Q: What is the target, and where is its site?

A: It is a Clostridium protein containing a transcription factor zinc-finger domain. The site is largely acidic and spans a helix, a strand and nearby loops.

Q: The target sequence is MNNIDNIQCSVCEQYAIDKVKIKKTNDVIYICEECDRFWINKEDISDFNKAEVFEEYMIERGLSPYWDELEIIEEYI

The starting nanobody, numbered sequentially, is QVQLVESGGGLVQAGGSLRLSCAASGFTIGNRFVAWYRQAPGKEREWVAAITSKGGTPKYADSVKGRFTISRDNAKNTVYLQMNSLKPEDTAVYYCYVVANGKYWGQGTQVTVSA

This is the structural model for those sequences.
Amino acid sequence: MNNIDNIQCSVCEQYAIDKVKIKKTNDVIYICEECDRFWINKEDISDFNKAEVFEEYMIERGLSPYWDELEIIEEYI
Amino acid sequence: QVQLVESGGGLVQAGGSLRLSCAASGFTIGNRFVAWYRQAPGKEREWVAAITSKGGTPKYADSVKGRFTISRDNAKNTVYLQMNSLKPEDTAVYYCYVVANGKYWGQGTQVTVSA
């Protein structure tokens, strides 16, 4: 699963970042499939202080907090 | 050691009320994101209520709005779910969920609502 050439999650340290789209908003985000932390900007993935919590983000916006709301654009970037 | 312990579940007739508690130890809840989820037999775990870290605003799933109230008592390091006007459809194991440096779940507490 993990490839050392892939981008490492700065929160859980797994190589599990996916580029995804939130279906209802068309917003693109970068999310770790192991810990559900995400970033809006790819450049920020190395900064755990900028990570957001997927469930909280979606709930705050009245959106489904489940991965079925996500369209995967590219796995393991 | 981080621990979440739910309590307050039980058997109640439709129309009744229960208050669930989730006591945290090993960390301070503070302004962190906290939520209640539930899982009915044969169904996927579903979100019920949350207090977000930004502004601390309570949020609810449509199926429980107006009937359930989430609250937090930081002095007791405890999250509550007040459940009123209970329906048989509310029957489930209820789980406390907190995000800190990781994702933490309680053991769950059974709520059974009889017709």

What is the evidence, and how do they meet?

A: Every structure and outcome here is a model's prediction, with no binding measured. The binder's Phe33, Trp47 and CDR2 lie against the target helix bearing Glu55, Glu56 and Ile59, while CDR3 reaches the target's strand at Asp36 and Arg37. Each variant is compared with its parent, the best design so far.

Q: What comes of isoleucine in place of Phe33 in CDR1, with arginine in place of Lys103 in CDR3?

A: A large predicted loss. In the parent, Phe33 rests on the target helix and Lys103 forms salt bridges with target Asp36 and Glu55. The variant has no reliable pose, so the responsibility cannot be divided.

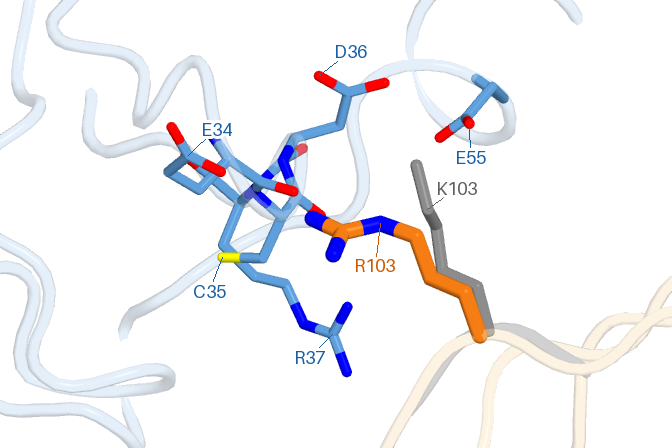
Arginine in place of Lys103, overlaid on the parent's pose near target Asp36 and Glu55, with the old side chain gray, the new orange and the target blue. Here and below, any dashes link polar atoms that lie close in one sampled model; the text goes by what most predictions agree on, which may be fewer bonds.

Q: And glycine in place of Asn31 in CDR1, with glutamate in place of Ser53 in CDR2?

A: This variant is far superior by the score and becomes the parent. Ser53 hydrogen-bonds to target Glu56; glutamate keeps the backbone bond and adds a salt bridge to target Arg37, a positive charge amid acids. Binder position 31 makes no steady contact either way, so the bridge is the likelier cause, though it is not isolated.

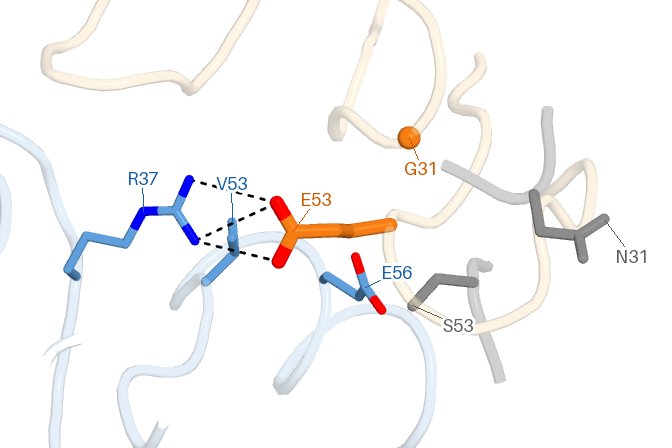
Glutamate in place of Ser53 and glycine in place of Asn31, with target Arg37, Val53 and Glu56.

Q: Tyrosine in place of Phe33, with arginine in place of Lys54 in CDR2?

A: The calculation strongly disfavors them. Tyrosine loses phenylalanine's contact with target Ile59, and arginine loses lysine's backbone hydrogen bond to target Glu56. Although both edits are conservative, either could loosen the fit along the helix.

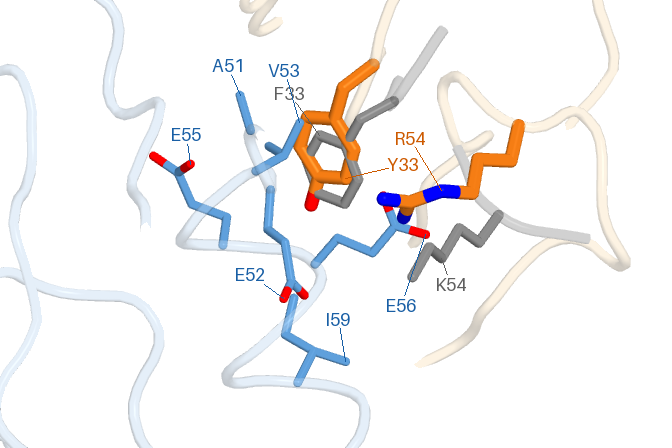
Tyrosine in place of Phe33 and arginine in place of Lys54, with target Glu52, Glu56 and Ile59.

Q: Within CDR3, what about glycine in place of Tyr97 and leucine in place of Asn101?

A: The pair is far inferior by the score. Tyr97 leans on target Glu55 and hydrogen-bonds to it, which glycine cannot replicate. Leucine, like asparagine, only grazes the target's Val11 loop, so the missing tyrosine probably matters more.

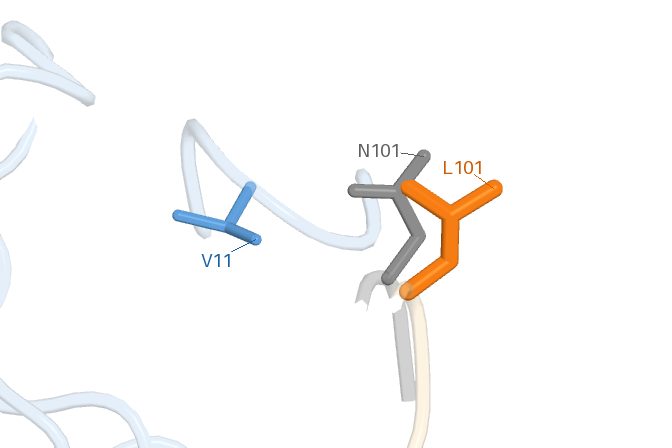
Leucine in place of Asn101, near target Val11.

Q: Histidine in place of Ala100, also in CDR3?

A: It brings a predicted gain and is carried forward. Alanine's backbone hydrogen-bonds to target Arg37, whereas histidine only brushes target Val11 and Arg37. These contacts do not explain the improvement.

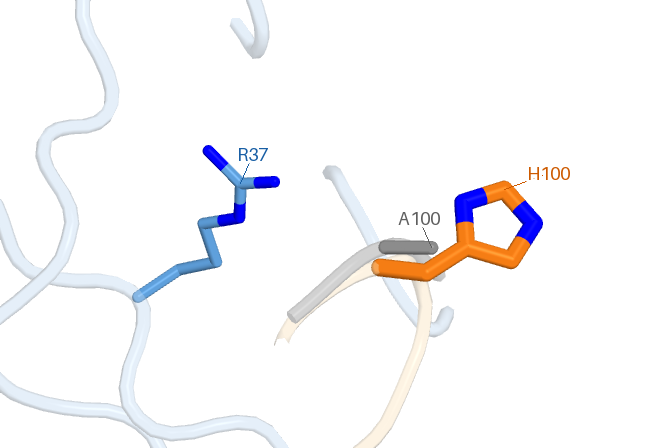
Histidine in place of Ala100, beside target Arg37.

Q: How does tyrosine in place of Lys103 fare?

A: The predicted loss is large. Tyrosine still lies along target Glu34, Cys35 and Asp36, but lacks lysine's salt bridge to Asp36 and its hydrogen bond to the target's Glu33 backbone. This acidic patch appears to need a positive charge.

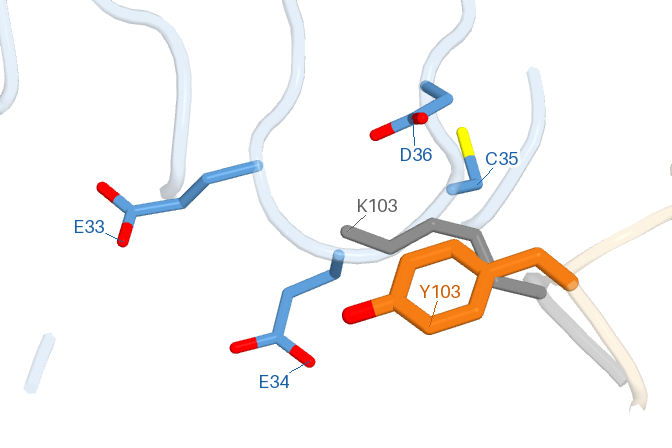
Tyrosine in place of Lys103, with target Glu33 through Asp36.

Q: And tyrosine in place of Val99, in CDR3?

A: It is heavily disfavored by the calculation. Valine makes a compact hydrophobic contact with target Val53. With tyrosine the pose becomes uncertain, perhaps because the ring is too bulky.

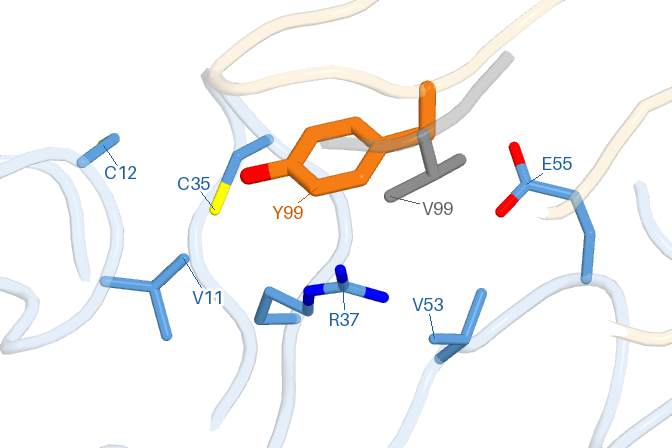
Tyrosine in place of Val99, with target Arg37, Val53 and Glu55.

Q: What about leucine in place of Arg32 in CDR1, with asparagine in place of Gly56 in CDR2?

A: The calculation favors this variant, making it the new parent. Arg32 sits near target Arg37, so neutral leucine plausibly relieves repulsion, and the binder's Val99 gains a backbone hydrogen bond to that arginine. Binder position 56 has no steady contact before or after, and its share is unknown.

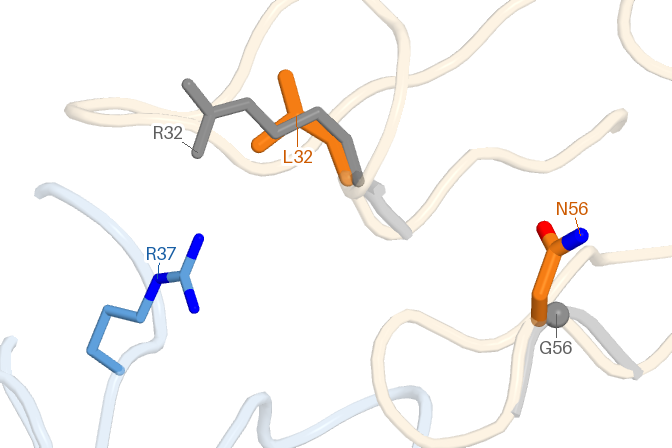
Leucine in place of Arg32 and asparagine in place of Gly56, with target Arg37.

Q: Valine in place of Phe33, with serine in place of Asn101?

A: Together they give a large predicted loss, and no dependable pose emerges. Phe33 spans target Val53, Glu55, Glu56 and Ile59, while Asn101 is peripheral. Valine may be too small to cover that surface.

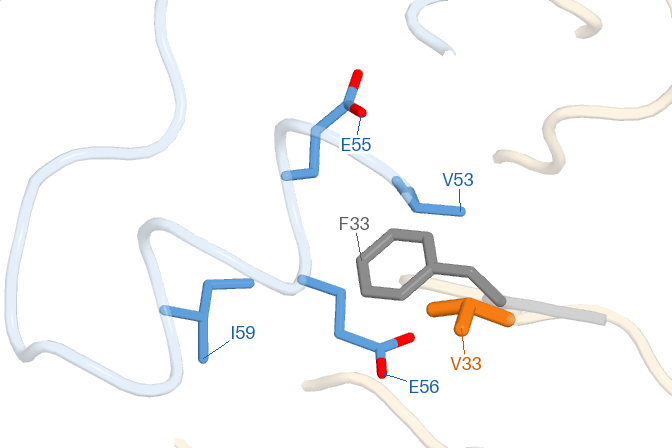
Valine in place of Phe33, overlaid on the parent's pose by target Val53, Glu55, Glu56 and Ile59.

Q: Histidine in place of Phe33, with tryptophan in place of Glu53?

A: By the score, this is far inferior. The placement is too uncertain to read contacts from. Histidine is more polar than the ring it replaces, and tryptophan cannot form a salt bridge with target Arg37, so either might be responsible.

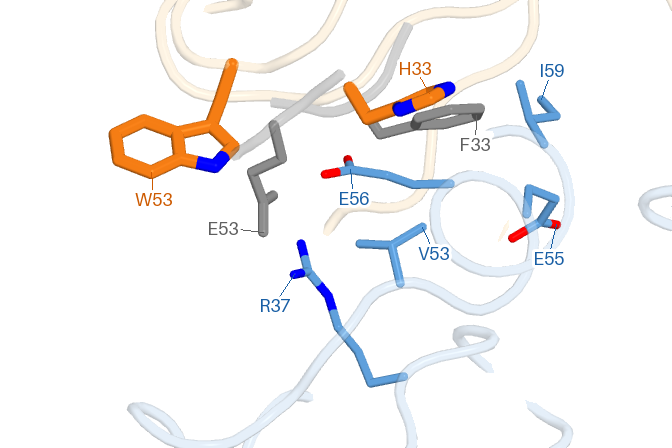
Histidine in place of Phe33 and tryptophan in place of Glu53, overlaid on the parent's pose near target Arg37 and Ile59.

Q: What does asparagine do in place of both Lys54 and Tyr97?

A: It is strongly disfavored by the calculation. The binder loses Lys54's salt bridge to target Glu52 and backbone bond to target Glu56, along with Tyr97's hydrogen bond to target Glu55. The shorter, neutral side chains hardly reach these acids.

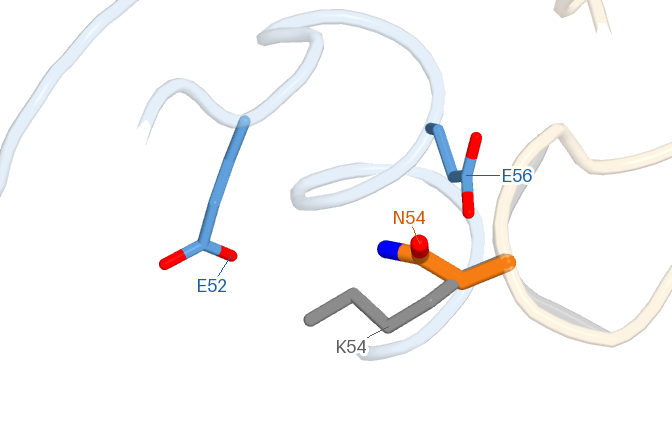
Asparagine in place of Lys54, with target Glu52 and Glu56.

Q: Glutamine in place of Val99?

A: That is a predicted loss. Glutamine keeps contact with target Val53 and hydrogen-bonds to target Cys35, Arg37 and Glu55, but valine's backbone bond and packing against Arg37 disappear. New polar contacts may not repay the cost of burying a larger, polar group.

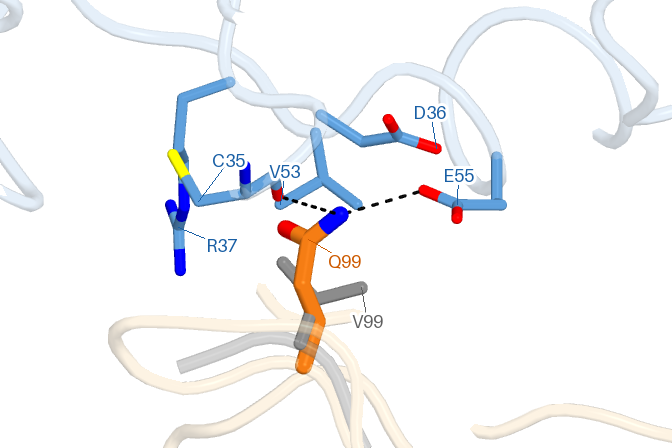
Glutamine in place of Val99, among target Cys35, Arg37, Val53 and Glu55.

Q: Suppose serine returns in place of Glu53, and alanine in place of His100?

A: The result is far inferior by the score. Serine hydrogen-bonds to target Glu56 but gives up the salt bridge to target Arg37, and binder Val99 loses its bond there too. Alanine retains the backbone bond to Arg37 that histidine makes in this parent.

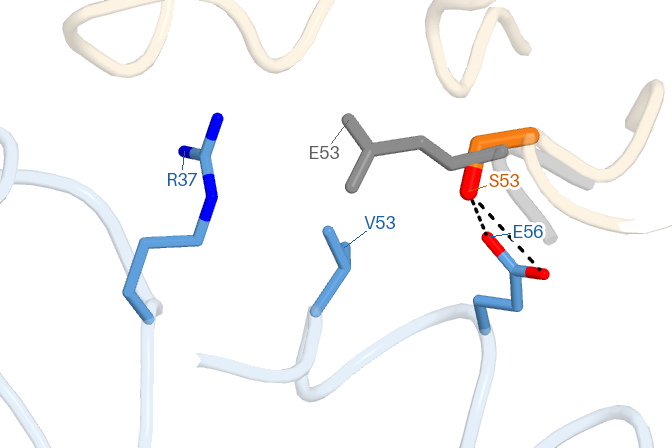
Serine in place of Glu53, with target Arg37, Val53 and Glu56.

Q: Alanine in place of Leu32, with arginine in place of Lys103?

A: A large loss is predicted. Alanine lacks leucine's light touch on target Arg37, and binder Val99's bond there goes. Arginine preserves the salt bridge to target Asp36 but no longer rests on target Glu34. Such modest changes only partly explain the drop.

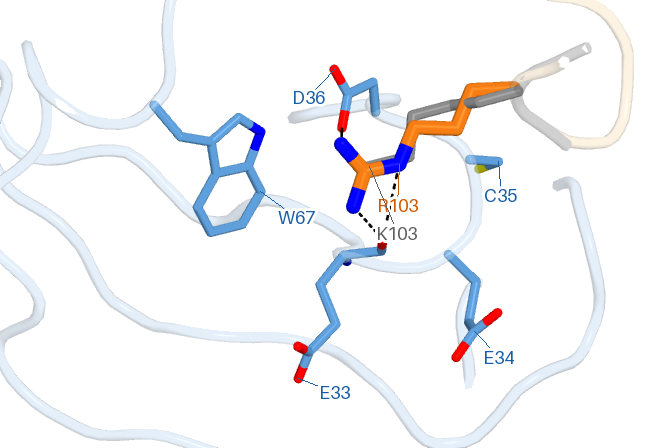
Arginine in place of Lys103, with target Glu33 through Asp36.

Q: And serine in place of Glu53 alone?

A: It is disfavored by the calculation. The salt bridge and binder Val99's hydrogen bond to target Arg37 again vanish, supporting a role for glutamate itself. The loss is smaller than with alanine also in place of His100, suggesting that histidine contributes too.

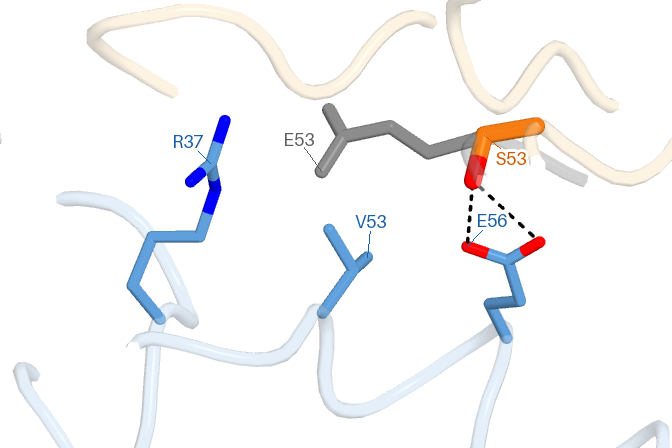
Serine in place of Glu53, near target Arg37 and Glu56.

Q: Tyrosine in place of Lys54, with serine in place of His100?

A: This variant is far inferior by the score. Tyrosine makes no lasting contact, forfeiting lysine's bonds to target Glu52 and Glu56. Serine keeps the backbone bond to target Arg37, though losing histidine may also count.

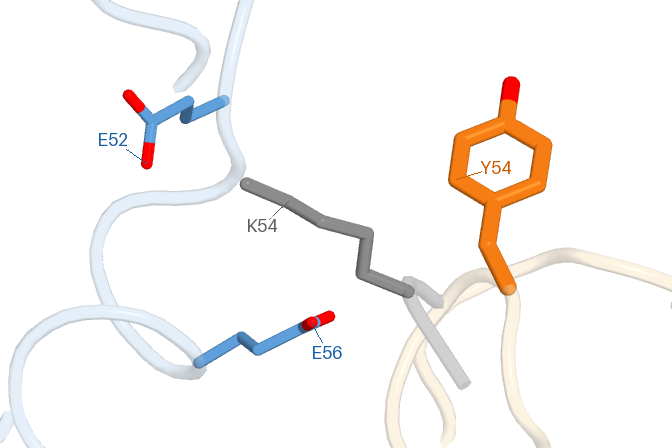
Tyrosine in place of Lys54, with target Glu52 and Glu56.

Q: Which design is best overall?

A: The one carrying Gly31, Leu32, Glu53, Asn56 and His100, which is far superior to the start by the score and has a confidently modelled interface.

Its sequence is QVQLVESGGGLVQAGGSLRLSCAASGFTIGGLFVAWYRQAPGKEREWVAAITEKGNTPKYADSVKGRFTISRDNAKNTVYLQMNSLKPEDTAVYYCYVVHNGKYWGQGTQVTVSA

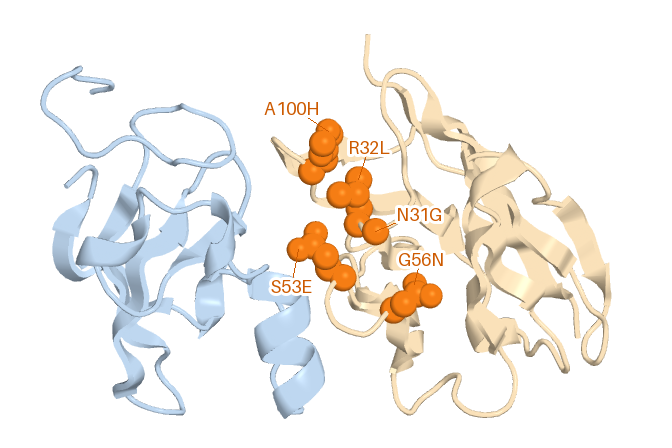
The final complex, with the target pale blue, the binder pale orange and side chains differing from the start as orange spheres.

Q: What does this target want from a binder?

A: The predictions favor charges matched locally: binder Glu53 facing target Arg37, and binder Lys54 and Lys103 facing target Glu52 and Asp36. They favor Phe33's nonpolar ring on the helix, Tyr97's ring and hydroxyl at target Glu55, and compact Val99 against target Val53, although edits at binder positions 33, 54 and 97 always come paired with others. His100 is favored for unclear reasons. The binder's framework Tyr37 and Trp47 contact target Tyr66 but are untested.

The predictions argue against bulky or polar side chains at binder position 99, removing the charge at 53 or 103, and probably a positive charge at 32. Even conservative replacements of the binder's Phe33 or these lysines appear only in disfavored variants.